Side-chain replacements in a nanobody against a bacterial amidase

The target, a bacterial N-acetylmuramoyl-L-alanine amidase: MIMRTITLIIIHCSATPEGRRLDFETCRRDHIRHRGFTDIGYHFYITRDGEIHRGRPLEKVGAHCKNHNRHSIGICYEGGLSEDCTPADTRTLMQKGSMLALLRELRLLFPKALIVGHHDLNPVKPCPCFDAVKEYRF

The starting binder, a nanobody (VHH): QLQLVESGGGLVQAGGSLRLSCTASGSVVWWGWFRQGPGKEREFVAYINNRSGSTYYADSVKGRFTISRDNAKNTLYLQMNSLKSEDTAVYYCAALYERRDVLRYVWGKGTRVTVSS

The predicted pose of the binder on its target:
Amino acid sequence: MIMRTITLIIIHCSATPEGRRLDFETCRRDHIRHRGFTDIGYHFYITRDGEIHRGRPLEKVGAHCKNHNRHSIGICYEGGLSEDCTPADTRTLMQKGSMLALLRELRLLFPKALIVGHHDLNPVKPCPCFDAVKEYRF
Amino acid sequence: QLQLVESGGGLVQAGGSLRLSCTASGSVVWWGWFRQGPGKEREFVAYINNRSGSTYYADSVKGRFTISRDNAKNTLYLQMNSLKSEDTAVYYCAALYERRDVLRYVWGKGTRVTVSS
Repeated sequence: MIMRTITLIIIHCSATPEGRRLDFETCRRDHIRHRGFTDIGYHFYITRDGEIHRGRPLEKVGAHCKNHNRHSIGICYEGGLSEDCTPADTRTLMQKGSMLALLRELRLLFPKALIVGHHDLNPVKPCPCFDAVKEYRF
Repeated sequence: QLQLVESGGGLVQAGGSLRLSCTASGSVVWWGWFRQGPGKEREFVAYINNRSGSTYYADSVKGRFTISRDNAKNTLYLQMNSLKSEDTAVYYCAALYERRDVLRYVWGKGTRVTVSS
């Protein structure tokens, strides 16, 4: 049973270009070594091939959105930059399917949570490089 | 590796019906149908969460298509009614299955559906 009140499900991208991989273990290692986190900051990480990797347990507070970690679930997809490193919706078909499946499950667990992009809470960032509020209006 | 085998495609007249099947060689967590029409990119059609039974449909197929599963046969179905020419496509079964705490994607080879006027 999760003890945290969850009001937000926040979508992120890794800000990596389409020609470059950032697998789960590399992402987790970067967060630990270079950001000083105890674990990857997200609760879920979705690689370009659509695999869903579990990060922090849902009952643990994440480290993915300043001022919003305590009441949220963080989901990051690998991508968010075109080959020329410009913000772009680089989601693969597999990532879109996995994200939809995951969000529908999370809405069953947290029926009142709003699904938003990082940009919706921090407008200076283009992350997740698509309009998550519009896309996931269940 | 998990394998998915589709069947049930064919030629059907507009307004008609078809049922697609997809049999999995092992346990799935989430599975569904995608399709690719002539000259188009592959697109989502419908999915079902295998445990909860929750279903979701693309807007273009809501009310016409029904996804279901038979756990005893480890088989996913797509009942397609009121078929339109726009539904002509190769239909792919896709699944997420769990291996060592990772949900991995797998695709079937596809089954062709042609809707004639």

The site combines a target strand, Gly50 to Arg54, with a helical surface running from Leu93 to Glu105. Numbering is sequential along each chain and follows no antibody scheme. All structures here are models, and the binding outcomes are predicted from them rather than measured. Each design modifies the current lead, initially the starting binder.

Binder Tyr56 rests against target Arg104. Is Tyr56Asn tolerated without loss of affinity?

Result: No, predicted affinity falls sharply. The variant has no reliable pose; asparagine may be too small to replace the ring against arginine.

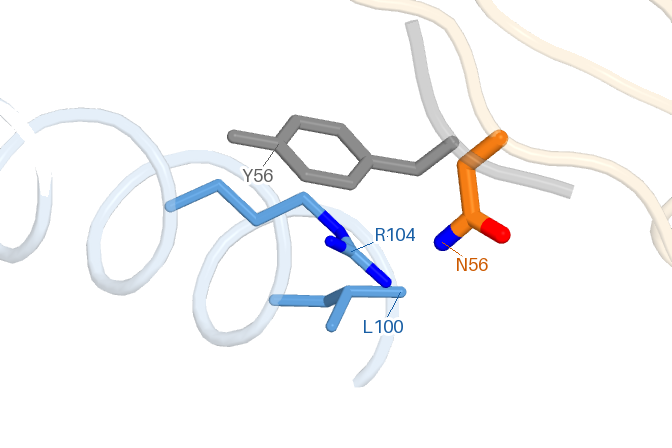
Tyr56Asn, with the old side chain gray, the new one orange, and target Leu100 and Arg104 blue. The close-ups each come from a single predicted structure, whose polar contacts are dashed; the text follows the consensus of the predictions, so the two can differ.

The binder's own Arg104 lies against target Glu51 and forms a salt bridge with it. How does binding shift, if at all, when Arg104Leu is combined with Tyr56Thr, beside target Arg104?

Result: Predicted binding shifts far downward, and the binder's placement is uncertain. Losing the ring, the charge pair or both could be responsible.

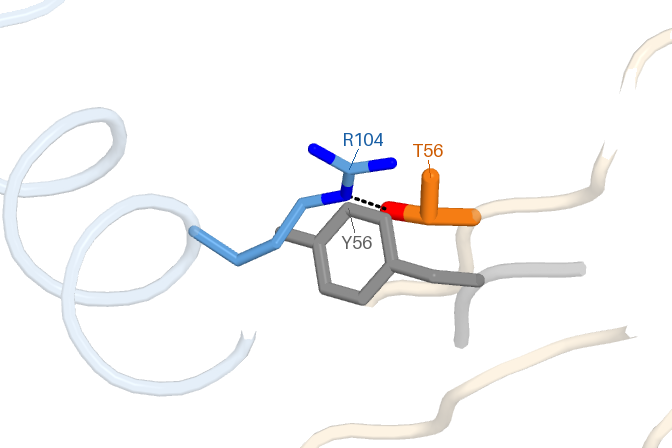
Tyr56Thr beside target Arg104.

Binder Val102 touches target Glu51 and His53. Does Val102Lys weaken or strengthen binding?

Result: It greatly weakens predicted binding, leaving no dependable model of the contacts. Lysine could in principle pair with glutamate, but this spot may need a compact side chain.

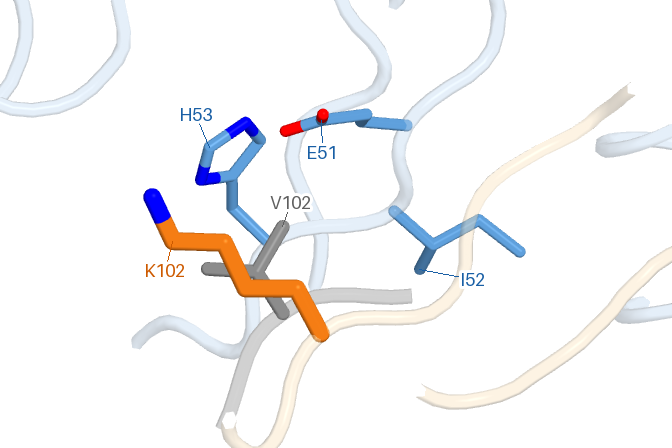
Val102Lys with target Glu51, Ile52 and His53.

Binder Tyr47 covers target Leu100, Ala101 and Arg104, while binder Leu96 only grazes target Gly50, Ile52 and Ser98. Any binding penalty from Tyr47Glu with Leu96Val?

Result: Yes, a large predicted penalty, with no convincing pose. A charge probably suits this partly nonpolar patch poorly, though the two replacements' effects cannot be separated.

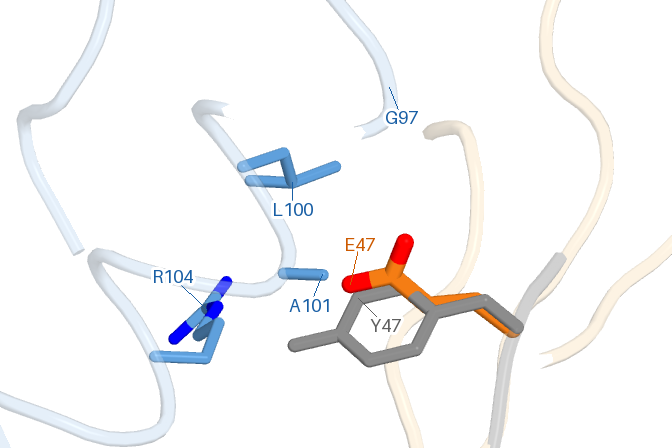
Tyr47Glu, overlaid on the lead's pose, with target Gly97, Leu100, Ala101 and Arg104.

Is Tyr47Ile alone, which presents a nonpolar side chain to those same helix residues, tolerated without loss of affinity?

Result: No, modelled affinity is lost. The new contacts are uncertain, but hydrophobic character alone appears insufficient.

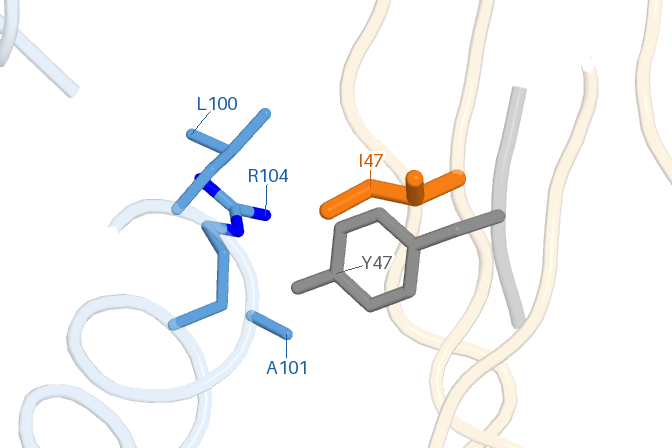
Tyr47Ile with target Leu100, Ala101 and Arg104.

Leucine branches farther from the backbone than isoleucine. How does binding shift, if at all, with Tyr47Leu at that same patch?

Result: It shifts downward in the prediction, again without a trustworthy pose. All the replacements at binder position 47 point to a need for tyrosine's broad ring, its hydroxyl or both.

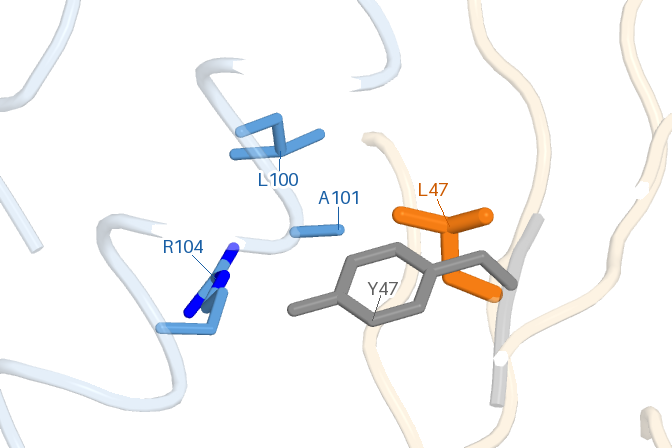
Tyr47Leu with target Leu100, Ala101 and Arg104.

Binder Asn49 hydrogen-bonds to target Glu105, and binder Tyr105 sits against target Gly50, Met94 and Ser98. Does Asn49Asp with Tyr105Arg weaken or strengthen binding?

Result: The pair greatly weakens computed binding, and the binder cannot be placed reliably. Aspartate may repel the glutamate, and arginine may fit poorly where the ring was; neither effect is isolated.

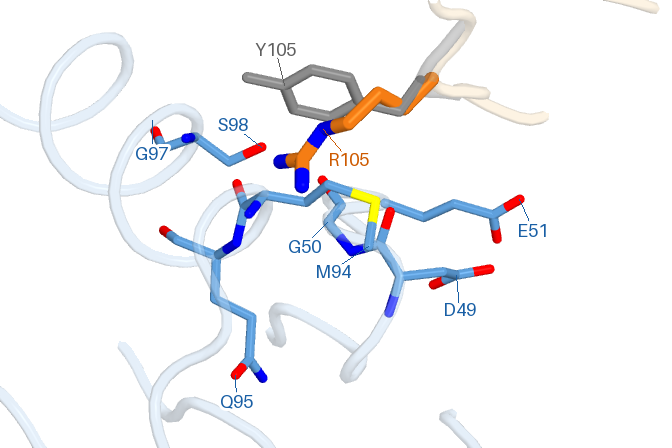
Tyr105Arg, overlaid on the lead's pose, with target residues including Gly50, Met94 and Ser98.

Any binding penalty from Arg104Asp, which reverses the binder charge paired with target Glu51?

Result: Yes, a heavy penalty is predicted. No clear pose emerges, but trading a salt bridge for two neighbouring negative charges is a likely cause.

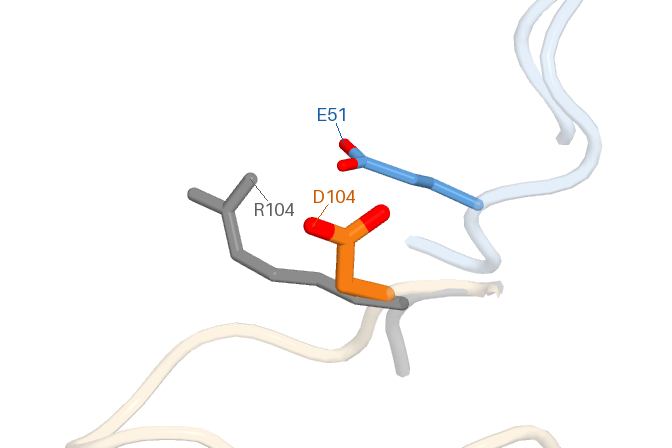
Arg104Asp, overlaid on the lead's pose, with target Glu51.

Binder Glu98 forms a salt bridge with target Arg54. Is Glu98Asp tolerated together with Tyr105Leu, which replaces the ring against target Gly50, Met94 and Ser98?

Result: No, predicted affinity drops, and the interface is unresolved. The shorter acid may not reach the arginine, or leucine may cover less surface than tyrosine. The starting binder remains the current lead.

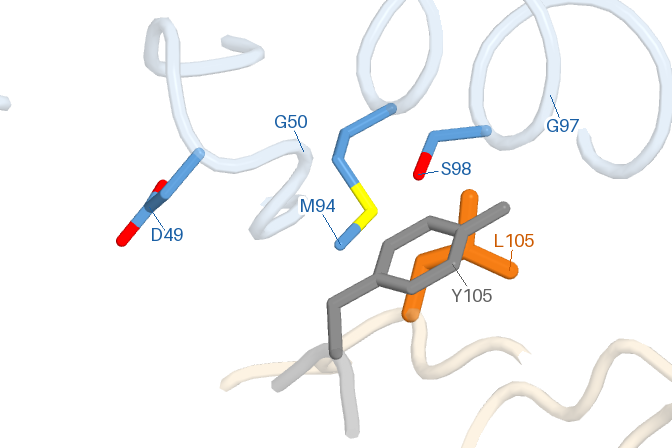
Tyr105Leu with target residues including Gly50, Met94 and Ser98.

Binder Asp101 makes only glancing contact with target Ile52 and Arg54. How does binding shift, if at all, with Asp101Gly?

Result: Predicted binding shifts upward, and this design becomes the current lead. The backbone of binder Gly101 hydrogen-bonds to target Arg54. Glycine's flexibility plausibly lets the loop adopt the shape this bond needs.

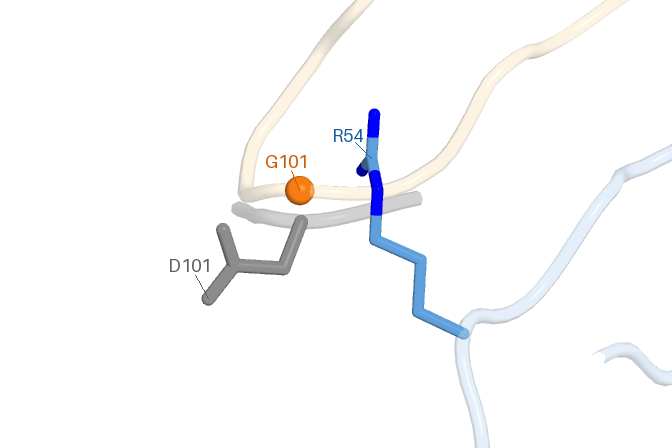
Asp101Gly with target Arg54.

Does Val102Ile, which adds one carbon to the side chain touching target Glu51 and His53, weaken or strengthen binding?

Result: It greatly weakens modelled binding, and the pose becomes doubtful. Lysine and isoleucine are both larger than valine, which suggests there is little spare room here.

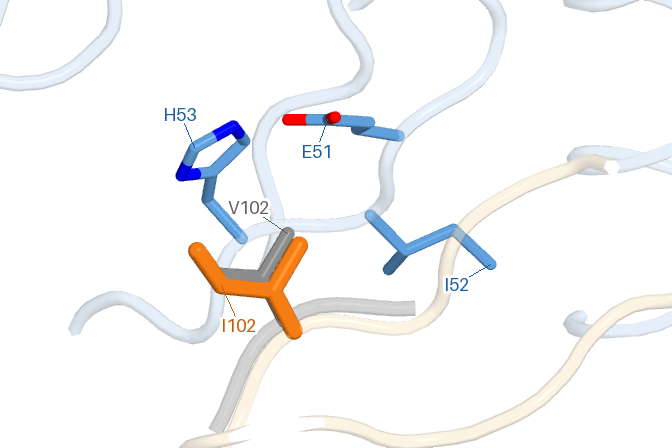
Val102Ile with target Glu51, Ile52 and His53.

In the current lead, binder Leu96 brushes target Gly50, Ile52, Ser98 and Ala101. Any binding penalty from Leu96His?

Result: None; the prediction is a bonus, and Leu96His joins Asp101Gly in the current lead. The histidine hydrogen-bonds to the backbone of target Gly50 and to target Ser98, which it also rests against. Binder Trp30 gains contact with target Ile52. The polar ring seems to satisfy groups between strand and helix that leucine's side chain cannot bond to.

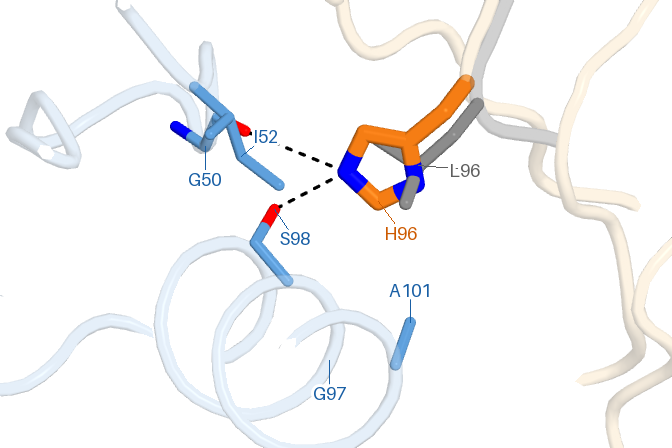
Leu96His with target Gly50, Ile52, Gly97, Ser98 and Ala101.

Binder Leu103 meets target Ile52 through side-chain contact and a hydrogen bond between backbones, whereas binder Arg51 has no consistent target contact. Is Arg51Ser with Leu103Ile tolerated without loss of affinity?

Result: Yes, and predicted affinity even improves greatly, so both enter the current lead. Binder Ile103 keeps leucine's contacts, and binder Ser51 has no steady partner. Elsewhere, binder Tyr47, Ser54 and the Thr55 backbone gain hydrogen bonds to target Arg104, while binder Phe44 loses contact with target Leu100. The binder may settle differently on the helix, but contacts at the replaced positions do not explain the gain, and neither replacement can be credited alone.

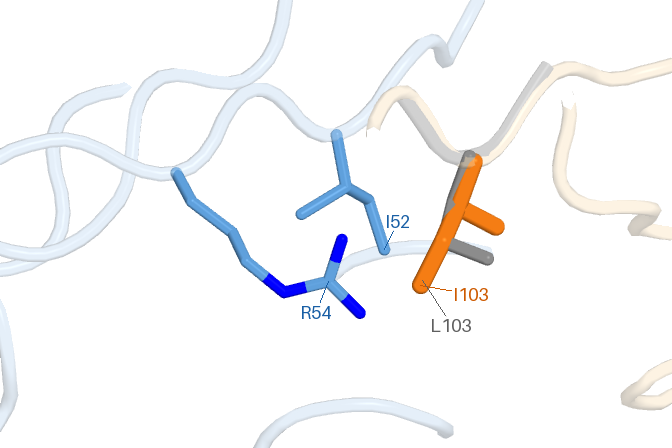
Leu103Ile with target Ile52 and Arg54.

Binder Arg104 still pairs with target Glu51. How does binding shift, if at all, with Arg104Ile?

Result: Computed binding shifts far downward. Isoleucine touches target Glu51 but forms no salt bridge. Binder Phe44 regains target Leu100, while binder Phe34 loses target Leu93, and binder Tyr47 loses target Leu100 and its hydrogen bond to target Arg104. Together with the leucine and aspartate designs, this suggests that the positive charge matters.

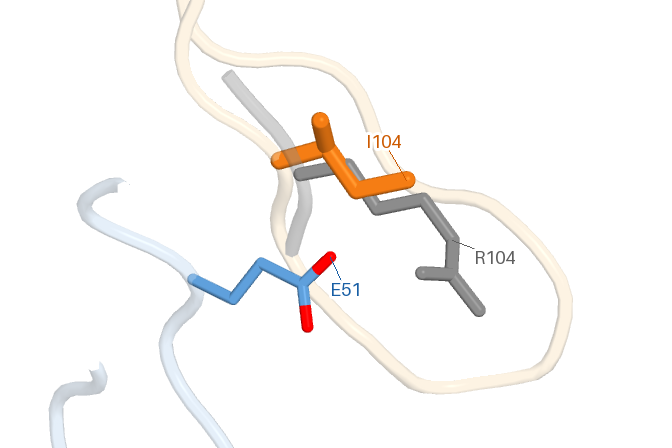
Arg104Ile with target Glu51.

Binder Ile103 lies against target Ile52, their backbones hydrogen-bonded. Does Ile103Gln weaken or strengthen binding?

Result: It greatly weakens predicted binding, with no credible pose. Glutamine could still offer the backbone bond, so the likelier problem is a polar side chain where leucine and isoleucine provide nonpolar contact.

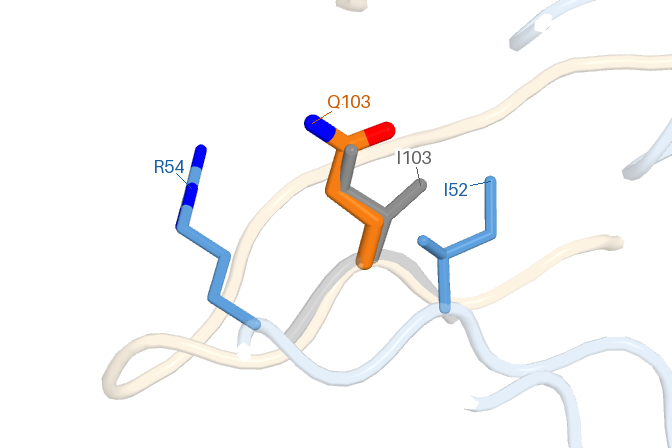
Ile103Gln with target Ile52 and Arg54.

The best design overall carries Arg51Ser, Leu96His, Asp101Gly and Leu103Ile. Its interface is modelled with confidence, and it is predicted to bind far better than the starting binder.

Its sequence: QLQLVESGGGLVQAGGSLRLSCTASGSVVWWGWFRQGPGKEREFVAYINNSSGSTYYADSVKGRFTISRDNAKNTLYLQMNSLKSEDTAVYYCAAHYERRGVIRYVWGKGTRVTVSS

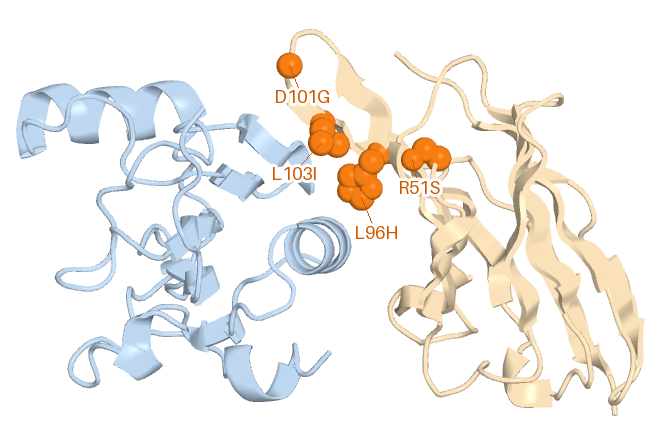
The final complex, with the target pale blue, the binder pale orange and side chains that differ from the start as orange spheres.

Along the target strand, the predictions favor a closely fitted binder loop: Gly101 bonding through its backbone to target Arg54, compact Val102 against target Glu51 and His53, nonpolar Ile103 paired with target Ile52, and positive Arg104 opposite target Glu51. Between strand and helix, they favor binder His96, which hydrogen-bonds to target Ser98. Binder Ser51 and Ile103 are supported as an improvement only together.

On the target helix, they favor keeping the binder's aromatic Tyr47 and Tyr56 against target Leu100 and Arg104. Binder Asn49, Glu98 and Tyr105 also look worth keeping, though that evidence comes from paired replacements. Binder Trp30, Phe34, Arg42 and Trp107 contact the helix but are untested. The predictions argue against exchanging the interface tyrosines for smaller side chains, enlarging binder position 102, making 103 polar, or removing the positive charge at 104.